Nanobody variants against a surface antigen domain-containing protein from Hoeflea olei

The target is a surface antigen domain-containing protein from Hoeflea olei, possibly a single domain of it: MSALTIDDSTTGAITPLSADSEIQSDSTVIRDLVGALGQAGMAEPQPWSNTLTGSAGVIGGVTAVADGARACRQFRTTRHSYDGVGMFEGRVCQRPDGGWDLLNFDRIGA

The starting nanobody, numbered sequentially along the chain, is: QVQLVESGGGLVQPGRSLRLSCAASGYIGRFLLMAWYRQAPGKQRELVASILSDGRTAYADSVKGRFTISRDNGKNTVYLQMNSLKPEDTAVYYCNVEVDGYWGQGTQVTVSS

In silico complex, binder last:
Amino acid sequence: MSALTIDDSTTGAITPLSADSEIQSDSTVIRDLVGALGQAGMAEPQPWSNTLTGSAGVIGGVTAVADGARACRQFRTTRHSYDGVGMFEGRVCQRPDGGWDLLNFDRIGA
Amino acid sequence: QVQLVESGGGLVQPGRSLRLSCAASGYIGRFLLMAWYRQAPGKQRELVASILSDGRTAYADSVKGRFTISRDNGKNTVYLQMNSLKPEDTAVYYCNVEVDGYWGQGTQVTVSS
């Protein structure tokens, strides 16, 4: 057991992304895409890709939902990654400054 | 209205092959995504393989190297070539297009001695 670690993280950008970090990176691409959709785009499947991770997928089922006073959008997406294929669901909600928060991004069984 | 019809299921011995097909009707154009799922008794439905309109494919770990997904965009048809079948592949197989939930009725695959 090593209880003490010298902090050497100033060069950590060289370290390859972990699988969880890749999912988080992909979720950011997806959040921004879902938030930027117009009404016509919400009705259509939307392809996405992330050059940082090599992942891609198709977003669908985007619907407007209310979460208190916030304007939110629920969505589902496939995710094709180097380690396999999965289905995810999530919700994005608009902030007062006009940006979007991703409230969840959860793998589902299908 | 989009309709999906699966075919090609059956009863086979372990180690044999089957080829599933799913034809979509009632849609003009190309789907961005076509996929196969399966559901064994008492289990949740799982995504087995998917293929994007640009040809990229992805597979569940349990079928990599044995199953191959392909599509014929001219016919709006997706296929699943299943080789080296095992008893654990026994399930109802469903095709699905797009994330919005168009599903076929399913076709049974049973792998047993």

All structures and binding effects here are predictions, and none is measured.

The first variant is D54S, at a binder CDR2 position with no steady target contact. The predicted verdict is a large loss. The model cannot place the variant reliably on the target. Contacts do not explain this, though the aspartate may help shape its loop.

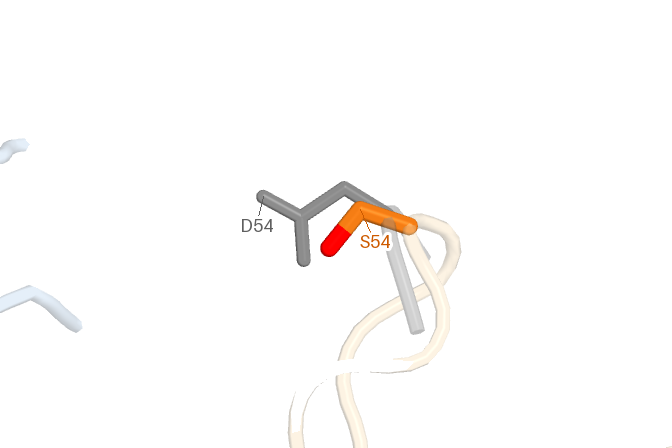
D54S laid onto the earlier pose, with no target residue close enough to draw; close-ups show old side chains in gray, new ones in orange and target residues in blue. Only one of the repeated predictions is pictured each time, with dashes for its possible hydrogen bonds; the text goes by what most predictions agree on, which may be fewer bonds.

G101D adds a negative charge in CDR3, where the glycine makes no lasting contact with the target. Predicted binding trails that of the running best, still the starting design. No dependable complex emerges, so the cause is unclear.

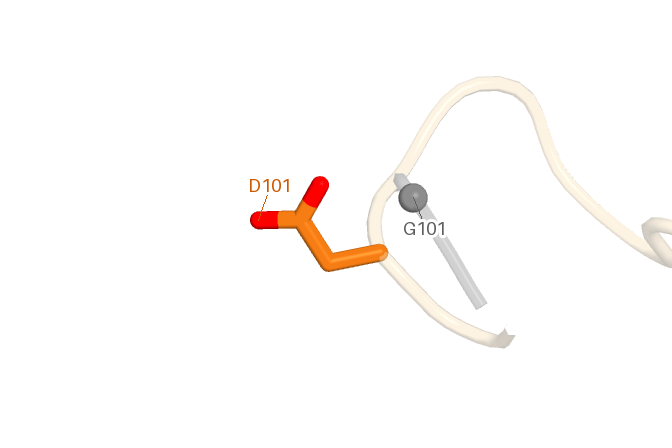
G101D, with no target residue near enough to show.

S50T/R56K makes two conservative CDR2 mutations. Binder S50 hydrogen-bonds to target H80, while R56 grazes target S49, G54, A56 and H80. Predicted binding is far down against the running best, and the binding mode becomes uncertain. Threonine's methyl may crowd H80, or lysine may miss arginine's reach, but the two effects cannot be separated.

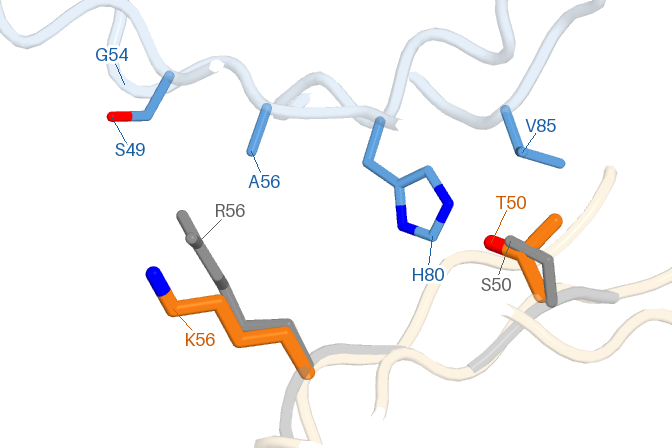
S50T/R56K laid onto the earlier pose, with target S49, G54, A56, H80 and V85.

A58D replaces a CDR2 alanine that rests against target H80 and V85. The variant is predicted to be a much worse binder than the running best. It finds no reliable fit, probably because a larger, charged group suits this close, partly nonpolar contact poorly.

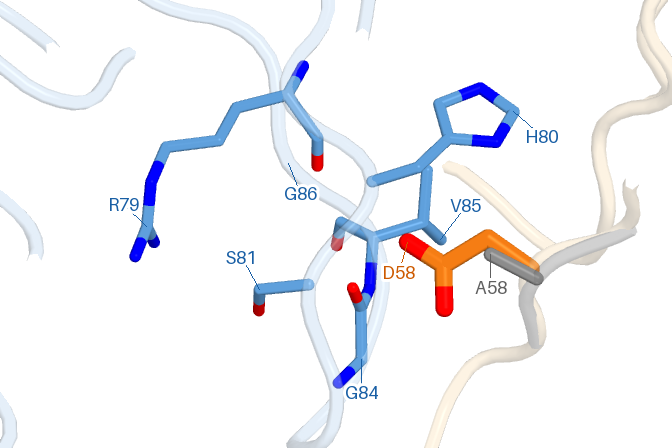
A58D laid onto the earlier pose, with target H80, S81, G84 and V85.

Y59S removes a CDR2 ring at a position that only brushes target G84 and V85. The predicted verdict is neutral, and the running best stays. Serine keeps the same faint contacts, suggesting that the ring contributes little.

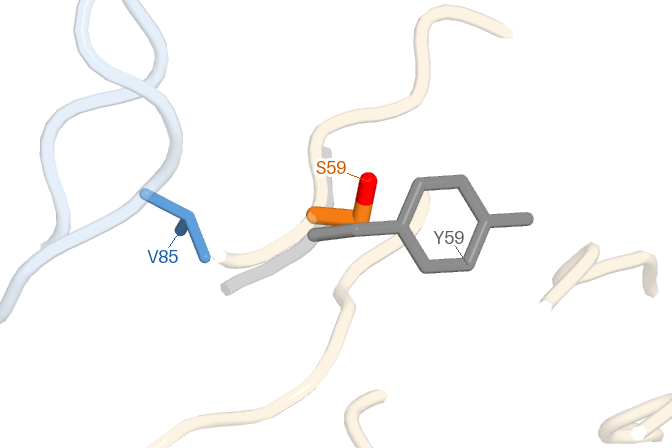
Y59S beside target V85.

E98D/G101D shortens a CDR3 glutamate that lies against target P45 and again mutates the non-contacting glycine. Predicted binding surpasses that of the running best, and both mutations are carried forward. D98 still meets P45, and D101 forms a salt bridge with target R76. Binder R45 gains a backbone hydrogen bond with target A110, while V99 stops packing against R76. Since G101D alone fared worse, the shorter residue at 98 may let the loop present D101 to the arginine. E98D is not tested alone.

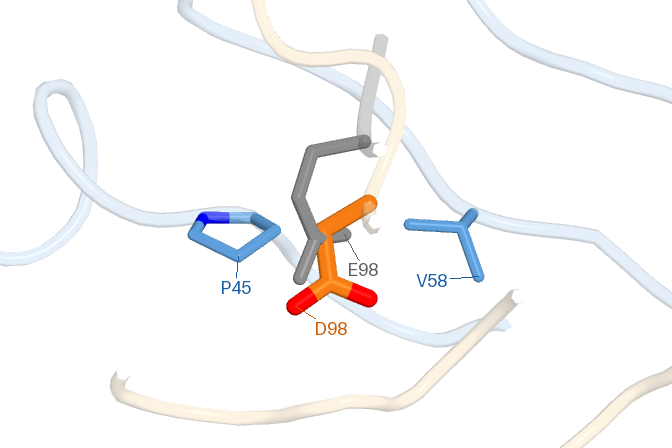
E98D with target P45 and V58.

L52F/D101E enlarges the CDR2 leucine touching target H80 and lengthens the aspartate paired with target R76. Predicted binding falls far below the running best, with no trustworthy placement. Glutamate keeps the charge but may misalign the salt bridge, and the ring may also fit poorly.

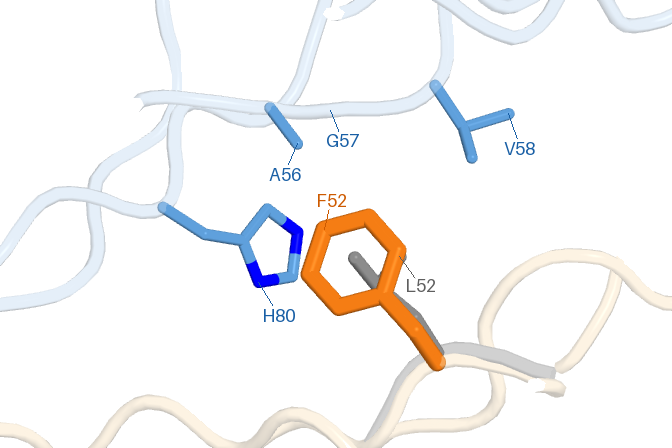
L52F laid onto the earlier pose, with target A56, G57, V58 and H80.

L33Q/S50F changes a CDR1 leucine that contacts target V58 and the serine bonded to target H80. This is predicted to be a far worse binder than the running best, and its position on the target is unresolved. Glutamine brings polarity to a hydrophobic contact, while phenylalanine swaps a hydroxyl for bulk. Either could be responsible.

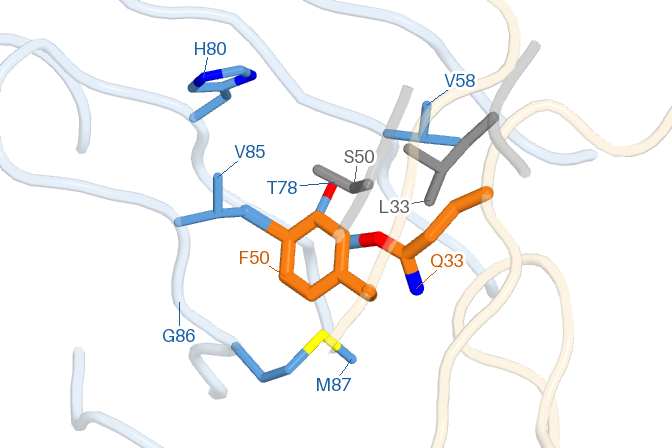
L33Q/S50F with target V58, T78, H80 and V85.

A58V/V99N alters the alanine against target H80 and V85, along with the CDR3 valine nestled among target V58, G60 and M87. The predicted verdict is a large loss, without a well-defined complex. Valine may be too big at 58, and an amide at 99 may be too polar for its neighbors.

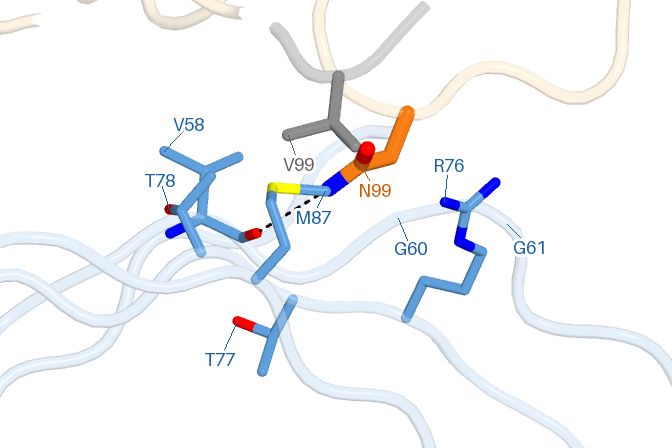
V99N with target V58, G60, R76, T78 and M87.

D100S removes a CDR3 charge that has no steady partner on the target. Predicted binding exceeds that of the running best, and the mutation is kept. S100 lightly touches target R76, binder V99 packs against R76 again, and framework L47 reaches target T78. Dropping an unpaired charge between D98 and D101 may ease repulsion and let the loop settle.

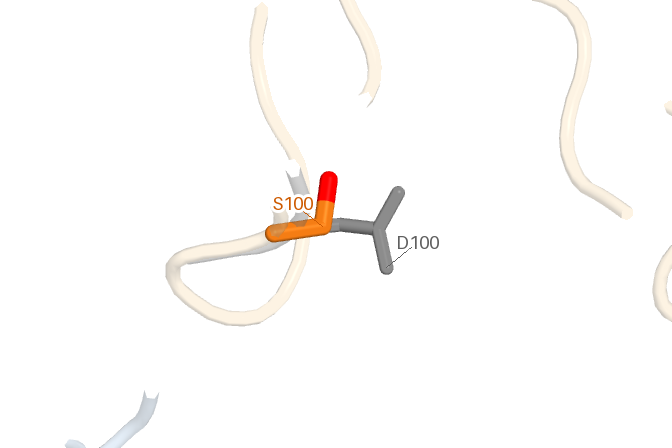
D100S, with no target residue close enough to draw.

S50R/V99F enlarges the serine bonded to target H80 and the valine contacting target V58, G60, R76 and M87. Predicted binding is sharply down against the running best. The model settles on no clear arrangement, plausibly because one or both side chains overfill their sites.

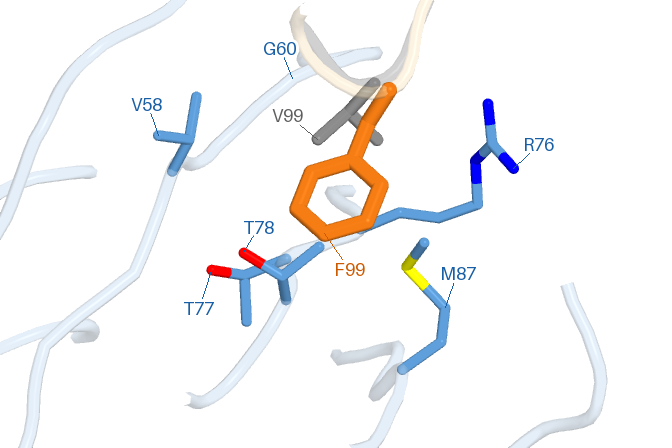
V99F laid onto the earlier pose, with target V58, G60, R76, T78 and M87.

L33Y/A58Y puts tyrosines in place of the leucine against target V58 and T78 and the alanine against target H80 and V85. The variant is expected to bind much worse than the running best. Its docking is uncertain, and crowding by either ring is a likely cause.

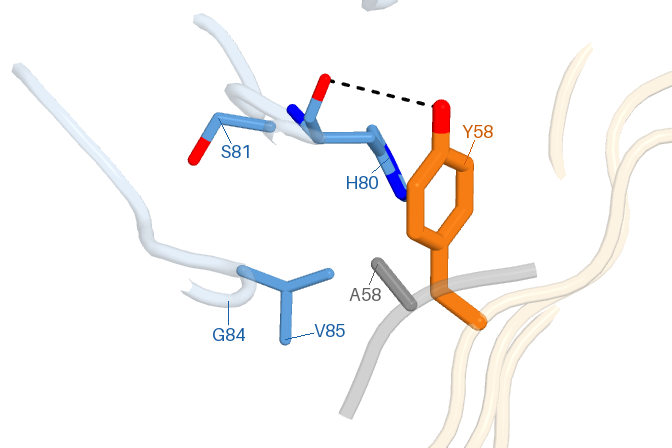
A58Y with target H80, S81, G84 and V85.

L33K changes only the leucine that meets target V58 and T78. The predicted verdict is a large loss, with no convincing bound structure. Burying a charge against these uncharged residues is probably costly. With the glutamine and tyrosine variants, this suggests a preference for an aliphatic side chain.

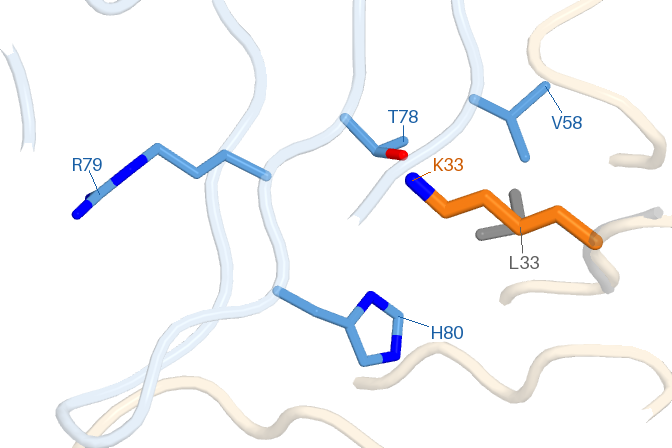
L33K laid onto the earlier pose, with target V58, T78, R79 and H80.

A58G removes the methyl group facing target H80 and V85. Predicted binding far surpasses that of the running best, and the mutation is carried forward. Glycine only skims those residues, while framework E46 gains contact with target G109 and L47 leaves target T78. Even a methyl may have held the binder slightly off this surface, which fits the losses in every variant with a larger residue here.

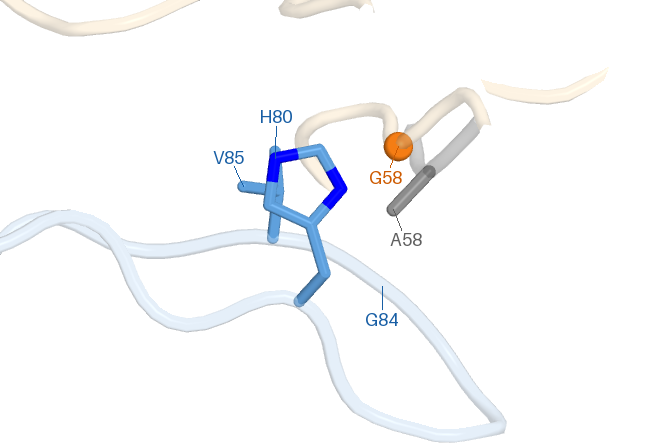
A58G with target H80, G84 and V85.

L52K/G58S replaces the leucine on target H80 and the glycine that skims target H80 and V85. Predicted binding is far down against the running best, and no reliable complex forms in the model. Serine may restore the crowding at 58, and lysine may be a poor partner for the histidine ring.

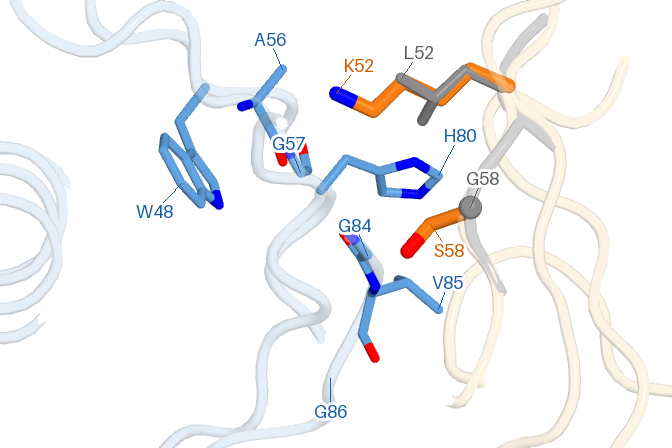
L52K/G58S laid onto the earlier pose, with target A56, G57, H80 and V85.

L52I/V99P changes the same leucine on target H80 and the valine that contacts target V58, G60, R76 and M87, whose backbone also hydrogen-bonds to R76. The variant is predicted to be a much worse binder than the running best. I52 still meets H80, but P99 loses both interactions with R76. Binder W103 gains target A110, yet E46 leaves target G109, and the backbone hydrogen bonds from L47 to G109 and from Y59 to target V85 disappear. Proline may distort CDR3 and shift the whole binder, although isoleucine could share the blame.

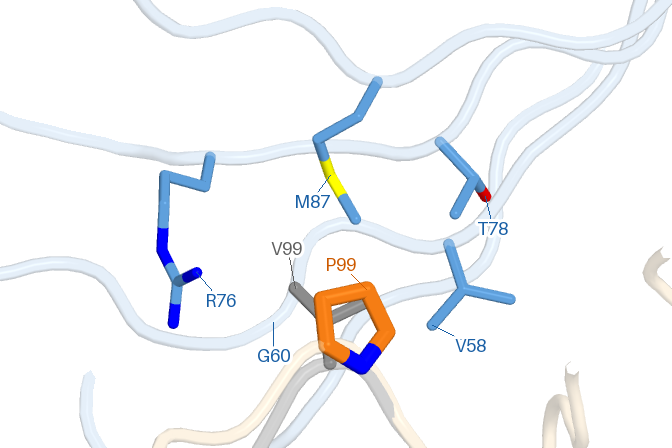
V99P with target V58, G60, R76, T78 and M87.

L52F now enlarges the leucine on target H80 with no accompanying mutation. Predicted binding trails that of the running best. The ring spreads over target A56, G57, V58 and H80, and binder Q44 and L47 pick up target G109 and T78, respectively. However, Y37 and R45 lose target A110, and E46 loses G109. The bigger ring seems to tilt the binder, gaining local contact at the framework's expense.

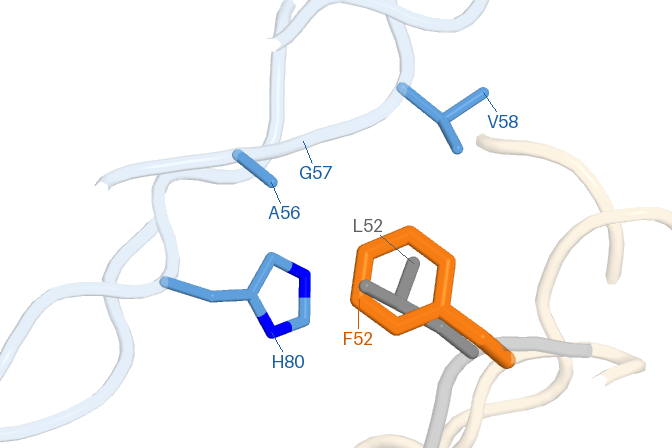
L52F with target A56, G57, V58 and H80.

The best design overall is A58G/E98D/D100S/G101D, with a confidently modelled interface and far better predicted binding than the start: QVQLVESGGGLVQPGRSLRLSCAASGYIGRFLLMAWYRQAPGKQRELVASILSDGRTGYADSVKGRFTISRDNGKNTVYLQMNSLKPEDTAVYYCNVDVSDYWGQGTQVTVSS

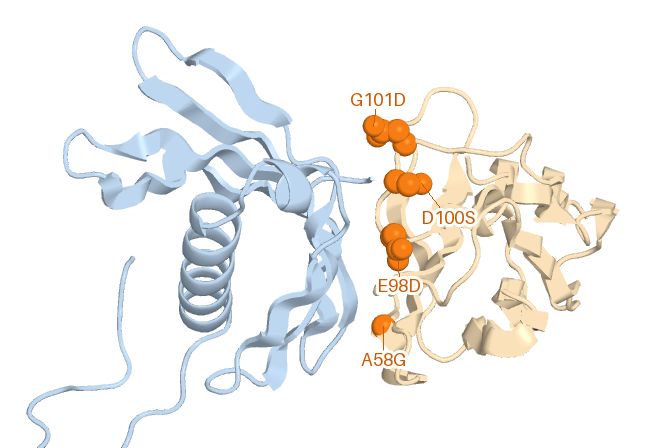
The final complex, with the target pale blue, the binder pale orange and side chains that differ from the start as orange spheres.

The predictions favor modest aliphatic side chains over the target's strands: binder L33 against V58 and T78, and V99 against V58, G60, R76 and M87. Binder L32, never varied, covers target P45, P47 and V58. Around target H80, they favor a small hydrogen-bonding serine at 50, leucine at 52 and glycine at 58, with R56 bonding to the target backbone. In CDR3, they favor D101 paired with target R76, in the company of D98 and a neutral S100.

The framework also carries the modelled interface. Binder Y37, R45, E46 and L47 together cover target V85 to M87, G109 and A110, and K64 bonds to the backbone of target D83. Binder Y59 bonds to target V85 through its backbone, and its ring appears dispensable in the starting design. The predictions disfavor charge at 33, added bulk at 52 or 58, and replacing D54 with serine. Variants that change S50 or V99 all fare badly too, though always alongside a second mutation.